Side-chain swaps in a minibinder against a PhnB-like domain-containing protein

Target, a PhnB-like domain-containing protein or one domain of it: MTLAKNTVCIWYDRDAEEAARFYSTVFPDTELKAVHRAPSDYPAGKAGDVLTVDFTVAGIPCIGLNGGPAFKHSEAFSFQIATEDQEETDRYWNAIVGNGGQESACGWCKDKWGINWQITPSTLTEAMAAGGEEAKRAFEAMMEMGKIDVARIDAARRG

Starting design, a 90-residue minibinder: KKYKLTIEADKLKLSKENLEKVLEKMQDILDNPDEYDDFYEVELKEIEGIELDEDYIGILAYDKEKKKFNITENYKGKIGYMIVKVEEIE

In silico complex, binder last:
Amino acid sequence: MTLAKNTVCIWYDRDAEEAARFYSTVFPDTELKAVHRAPSDYPAGKAGDVLTVDFTVAGIPCIGLNGGPAFKHSEAFSFQIATEDQEETDRYWNAIVGNGGQESACGWCKDKWGINWQITPSTLTEAMAAGGEEAKRAFEAMMEMGKIDVARIDAARRG
Amino acid sequence: KKYKLTIEADKLKLSKENLEKVLEKMQDILDNPDEYDDFYEVELKEIEGIELDEDYIGILAYDKEKKKFNITENYKGKIGYMIVKVEEIE
Repeated sequence: MTLAKNTVCIWYDRDAEEAARFYSTVFPDTELKAVHRAPSDYPAGKAGDVLTVDFTVAGIPCIGLNGGPAFKHSEAFSFQIATEDQEETDRYWNAIVGNGGQESACGWCKDKWGINWQITPSTLTEAMAAGGEEAKRAFEAMMEMGKIDVARIDAARRG
Repeated sequence: KKYKLTIEADKLKLSKENLEKVLEKMQDILDNPDEYDDFYEVELKEIEGIELDEDYIGILAYDKEKKKFNITENYKGKIGYMIVKVEEIE
């Protein structure tokens, strides 16, 4: 048995399984692997309730923990999902926002459960890595956006 | 009531028979708004009359405020979607 050295644990009120199943309908290399039930009662639930789920998000191993309503997610943590073009960007963005999520700025959105996502086309990442005026112009363009507009980023890169 | 539907879809694996049942569910939601939450979601396998391969995962969501249905699906790693924007015209 080989276990991942690093696994992202994500807090949910009670819907970790539902969330994992949803993500599997949106992102590649994303699937629900296992469901584990509580061995005894705990503050947020009872023995036999789904306690944790093992899943992947674009190949990244995750655990969803049904920990109850005590904690809320913030923008301090996010998944950044790379995309190749506008069609892929729109697809992920529309799926998250259309399943009870909420739009935000600079390619950010949050899902129904409050987890934050950055849907980030590679052209933007490349511009930032290039540095200099290219990065400055791309950054300034991004700050005016919600969902990233690939054509506008490409135009900003060229000056 | 009459509706204008604007549909965007790609790579759907849902059979025609199952799609018909999904459309019936969408019609029920539109005709009975008081019976559904402002945001409503159901896995397709839970819709009456739908039979799905165990490897299929599909989710229908409706946002009443935005008047928009979203279907996302995964079948054996292949992802598809359908978005239906609804406008009442009478």

The site on the target is largely helical, comprising Glu18, Arg21, Phe22, residues 24 to 26, Glu87, Arg91, Asn94, Ala95, Val97 and Gly98. Loops contribute Phe27, Pro28, residues 99 to 101 and Lys112. The binder faces this surface mainly with its strands.

All structures and binding outcomes here come from computational prediction, not from measurement. Each candidate carries one swap in the binder and is compared with the incumbent, the best design up to that point.

With T72Q, binding is predicted to be much weaker than that of the starting design. The binder's Thr72, on strand 4, hydrogen-bonds to the target's Thr25 and rests against both Thr25 and Ala95. The glutamine variant cannot be placed reliably on the target, which suggests that the longer side chain does not fit where the compact threonine does.

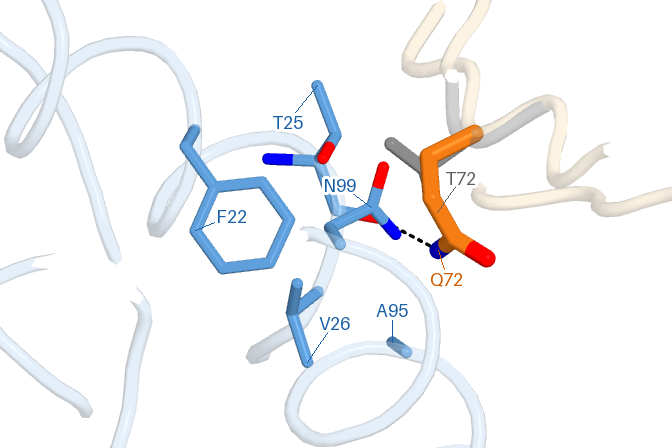
T72Q near the target's Thr25 and Ala95, with the old side chain in gray, the new one in orange and target residues in blue. Each close-up shows one of several predicted models, with close polar atoms joined by dashes; the text goes by what most predictions agree on, which may be fewer bonds.

The swap I79F greatly impairs predicted binding. Ile79, on the binder's strand 5, lies against the target's Thr25, Val26 and Phe27, and with phenylalanine no dependable complex emerges. The ring keeps the position hydrophobic but may be too broad and rigid for this spot.

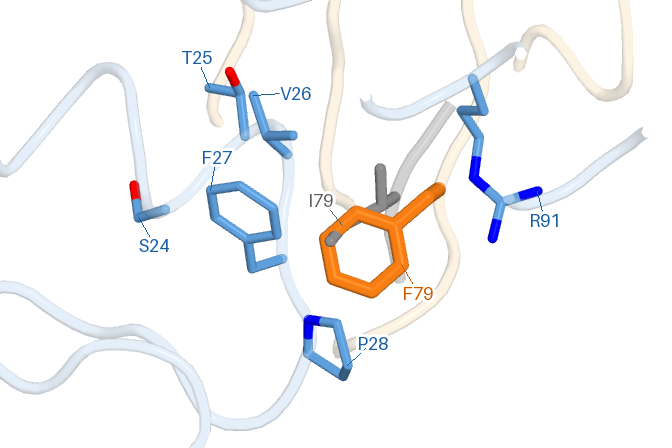
I79F beside the target's Thr25, Val26 and Phe27.

As for D10F, the variant is expected to bind less well. Asp10, on the binder's strand 1, sits near the target's Glu87, another negative charge. Phenylalanine should remove that repulsion, yet the binding mode becomes uncertain, and the contacts do not explain why.

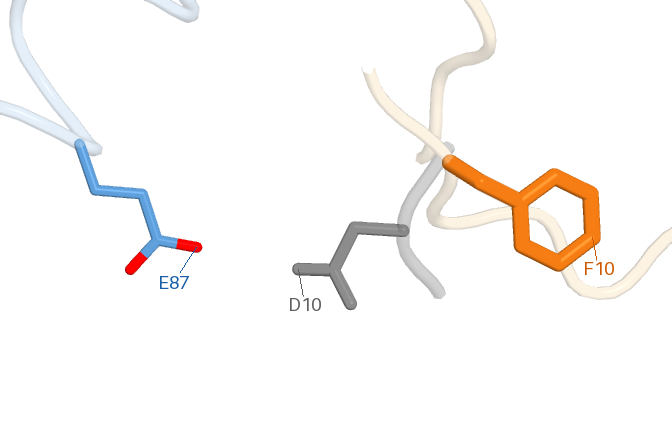
D10F, laid onto the incumbent's pose, near the target's Glu87.

For I59Y, modelled binding falls below that of the incumbent. Ile59, on the binder's strand 3, makes a hydrophobic contact with the target's Phe22. Tyrosine yields no trustworthy arrangement of the two chains, possibly because its ring and hydroxyl need more room than is available.

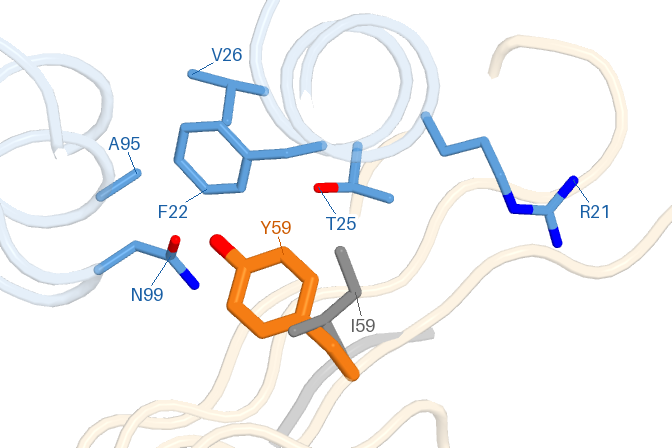
I59Y, laid onto the incumbent's pose, with the target's Phe22, Thr25 and Asn99.

The swap E41L impairs predicted binding. Glu41, on the binder's strand 2, forms a salt bridge with the target's Lys112 and a hydrogen bond with Asn99, while lying near the similarly charged Glu18. Leucine can make neither bond, and the variant's placement is unreliable. A nonpolar side chain seems poorly suited to these polar neighbours.

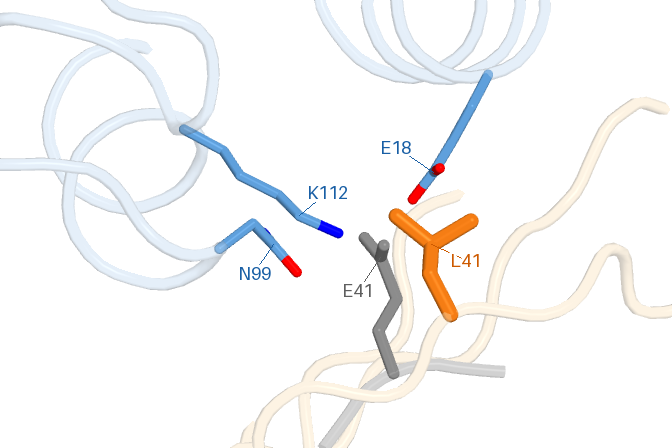
E41L among the target's Glu18, Asn99 and Lys112.

Turning to I79Q, predicted binding is greatly improved. Isoleucine offers only nonpolar contact with the target's Thr25, Val26 and Phe27. Glutamine still lies against Thr25 and Val26 and adds hydrogen bonds to the backbone of Ser24 and Phe27. Its flexible amide probably satisfies backbone groups at the end of the helix, which neither isoleucine nor phenylalanine can do. Although the binder's Thr72 loses its close packing with the target's Thr25, this candidate becomes the incumbent.

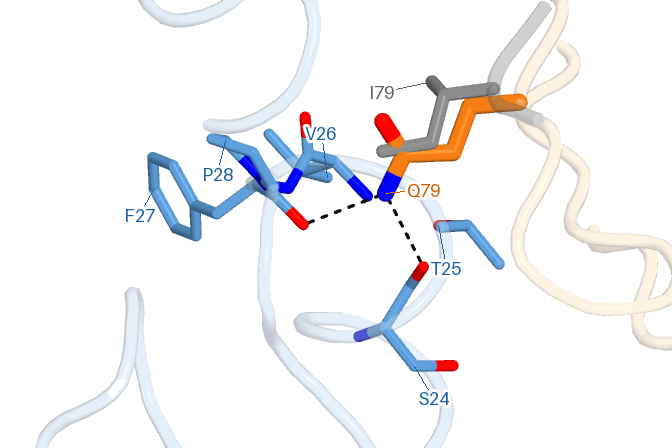
I79Q with the target's Ser24, Thr25, Val26 and Phe27.

With K66I, binding is likely to be far weaker than that of the new incumbent. Lys66, in a binder loop, only grazes the target's Val97, and isoleucine makes no lasting contact with the target. So small a change in contacts does not account for so large a loss.

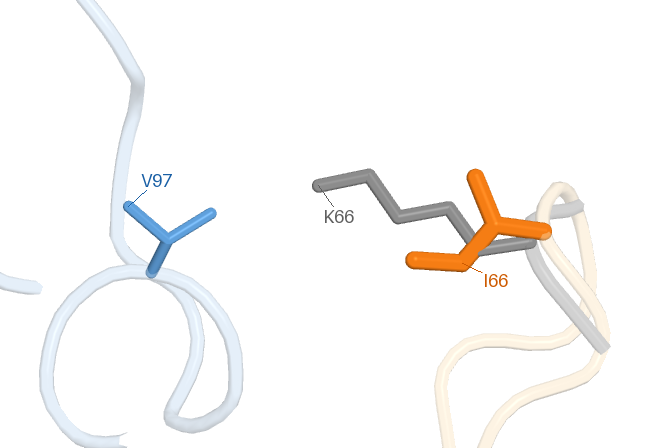
K66I near the target's Val97.

The swap K85E leaves predicted binding about where it is. Neither lysine nor glutamate at this position on the binder's strand 5 engages the target consistently, which probably explains why reversing the charge matters so little. The swap is not kept.

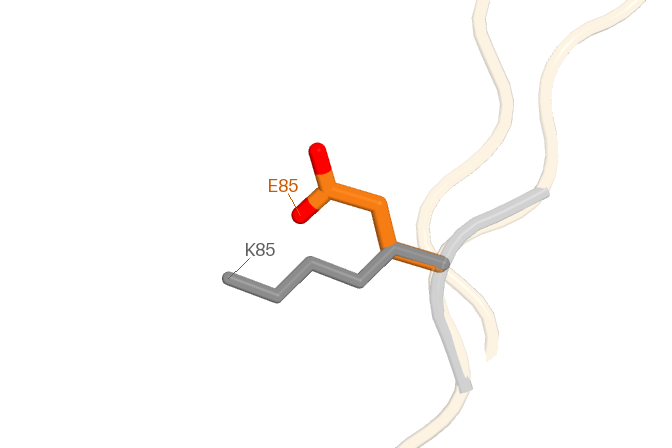
K85E, with no target residue near enough to be drawn.

As for A61I, the variant is expected to bind far less well. Ala61, on the binder's strand 3, just brushes the target's Gly98 and Asn99, and with isoleucine the complex is no longer well defined. The light contact may reflect a narrow gap that admits a methyl group but not a branched side chain.

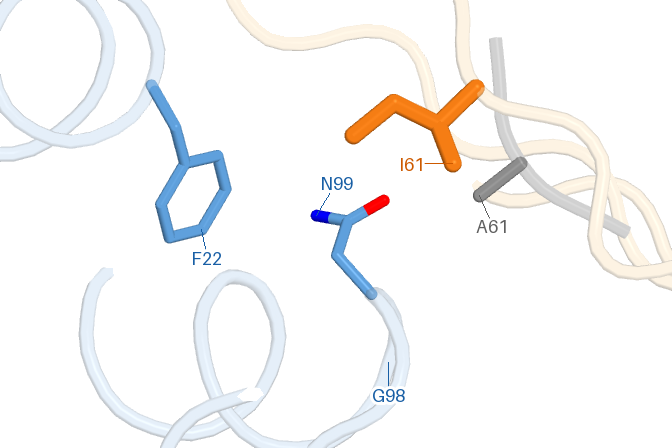
A61I facing the target's Phe22, Gly98 and Asn99.

For I57V, modelled binding is weaker than that of the incumbent. Ile57, on the binder's strand 3, leans against the target's Arg21 and Thr25. Valine keeps both partners but has one carbon fewer, so it presumably covers their nonpolar surfaces less fully.

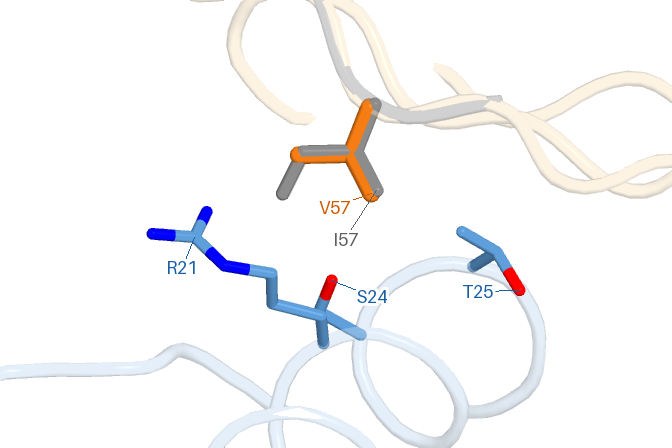
I57V with the target's Arg21, Ser24 and Thr25.

The swap N70D sharply reduces predicted binding. Asn70, on the binder's strand 4, sits against the target's Gly98, whereas the aspartate variant has no convincing placement. The two side chains are almost the same size, so the likely cause is a negative charge, or the loss of a hydrogen-bond donor, close to the target's backbone.

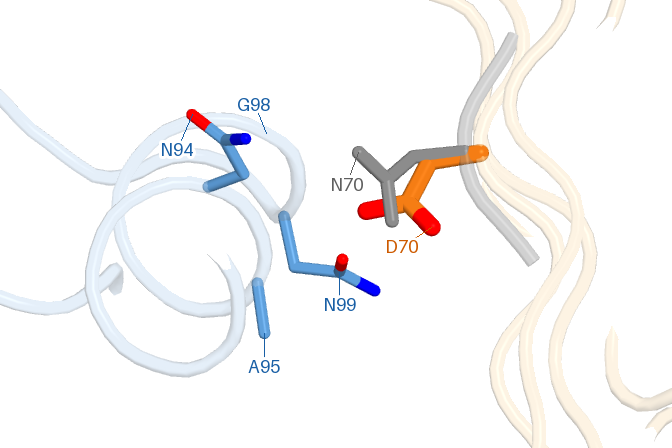
N70D, laid onto the incumbent's pose, near the target's Asn94, Gly98 and Asn99.

Turning to Q79Y, predicted binding is severely impaired. The swap removes the binder glutamine that hydrogen-bonds to the backbone of the target's Ser24 and Phe27, and the binding mode becomes doubtful. Together with the phenylalanine result, this suggests that an aromatic ring fits poorly here even when it carries a polar hydroxyl.

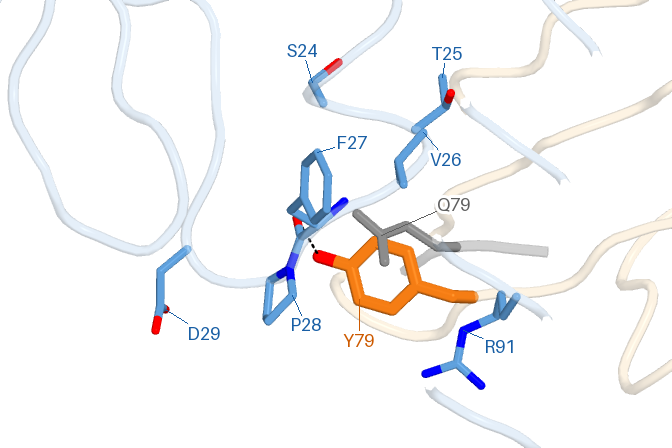
Q79Y beside the target's Ser24, Thr25, Val26 and Phe27.

With E41S, binding is likely to be stronger than that of the incumbent. Serine gives up the glutamate's salt bridge with the target's Lys112 and its hydrogen bond with Asn99, but makes its own hydrogen bond to Lys112 and places no negative charge near Glu18. Leucine also removes that charge and fares worse, albeit in the starting design, so the gain probably depends on being small and polar as well as neutral. This candidate takes over as the incumbent.

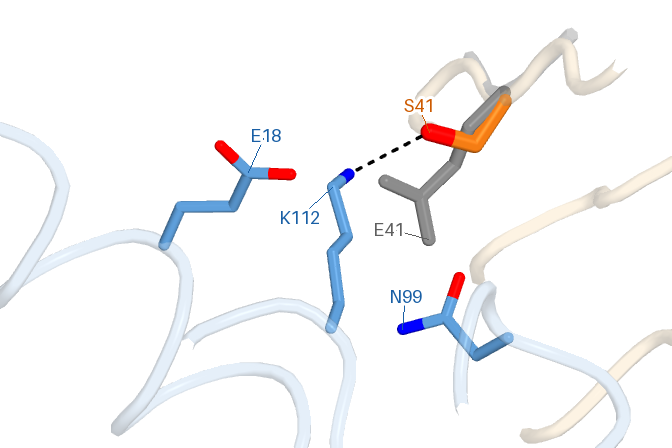
E41S among the target's Glu18, Asn99 and Lys112.

The swap I57E greatly weakens predicted binding. In place of the isoleucine's packing against the target's Arg21 and Thr25, glutamate forms a salt bridge with Arg21 and a hydrogen bond with Ser24. The binder's Glu43 also stops lying closely against Arg21. As with valine, the result points to the value of nonpolar coverage, which the new polar bonds apparently cannot replace.

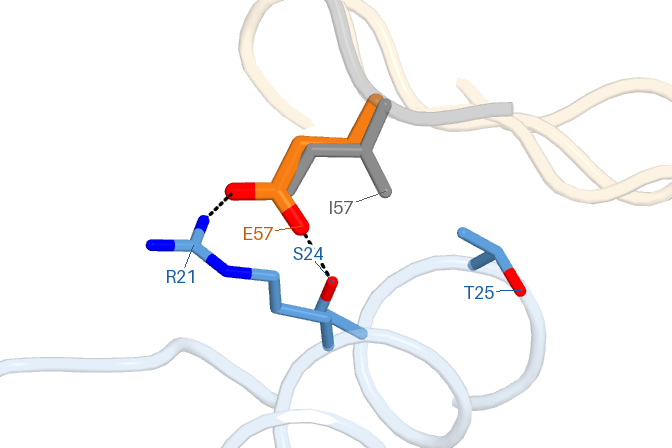
I57E with the target's Arg21, Ser24 and Thr25.

As for I59V, the variant is expected to bind less well. The binder's valine still meets the target's Phe22, as isoleucine does, but probably fills the space less completely. With tyrosine also unfavorable, the position appears to need a close match in size.

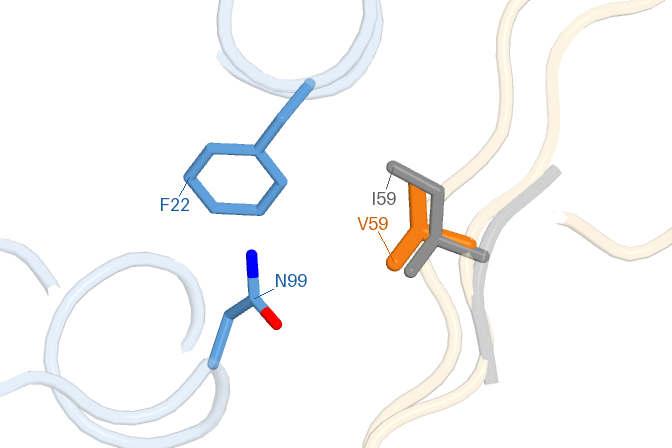
I59V near the target's Phe22 and Asn99.

For N74Q, modelled binding is about equal to that of the incumbent. Asn74, on the binder's strand 4, touches the target's Ser24 and Thr25 and hydrogen-bonds to the Ser24 backbone. Glutamine keeps the packing without the bond, suggesting that this bond is dispensable or that its loss is offset. Asparagine stays.

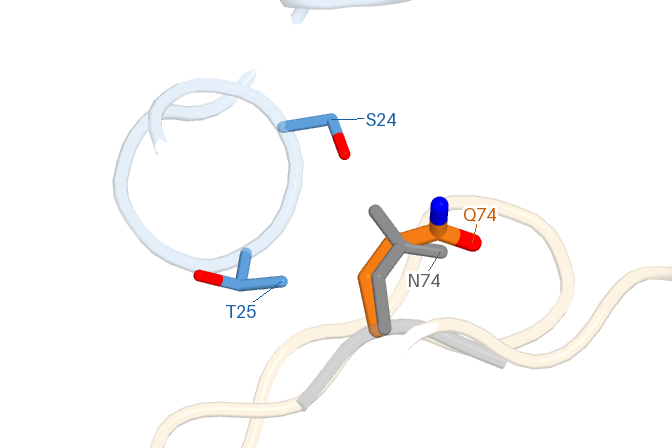
N74Q beside the target's Ser24 and Thr25.

The best design overall carries I79Q and E41S. It is predicted to bind far better than the starting design, and its interface is modelled with confidence.

Final design: KKYKLTIEADKLKLSKENLEKVLEKMQDILDNPDEYDDFYSVELKEIEGIELDEDYIGILAYDKEKKKFNITENYKGKQGYMIVKVEEIE

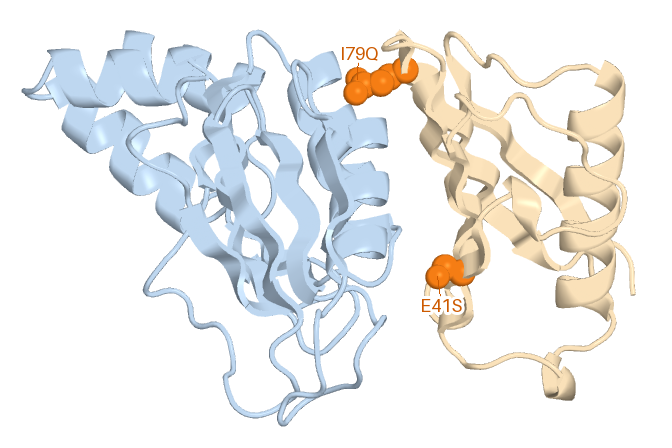
The whole final complex, with the target in pale blue, the binder in pale orange and the side chains that differ from the start as orange spheres.

The predictions favor a binder that fits closely around the target's helix from Arg21 to Val26. Among the residues tried, they prefer isoleucine at binder positions 57 and 59 to cover the target's Arg21, Thr25 and Phe22, threonine at 72 to hydrogen-bond to Thr25, and glutamine at 79 to reach the backbone of Ser24 and Phe27. Toward the target's Gly98, Asn99 and Lys112, they favor a small alanine at binder position 61, a neutral asparagine at 70 and a small polar serine at 41. The binder's Phe39, Glu43, Tyr81 and Ile83 also contact the target but remain untested, while positions 74 and 85 tolerate the swaps tried.

The predictions disfavor aromatic rings at binder positions 59 and 79, longer or bulkier side chains at 61 and 72, shortening either isoleucine, negative charge at 57 or 70, and leucine at 41. They also favor keeping the binder's Asp10 and Lys66 over the hydrophobic replacements tried, for reasons the contacts leave open.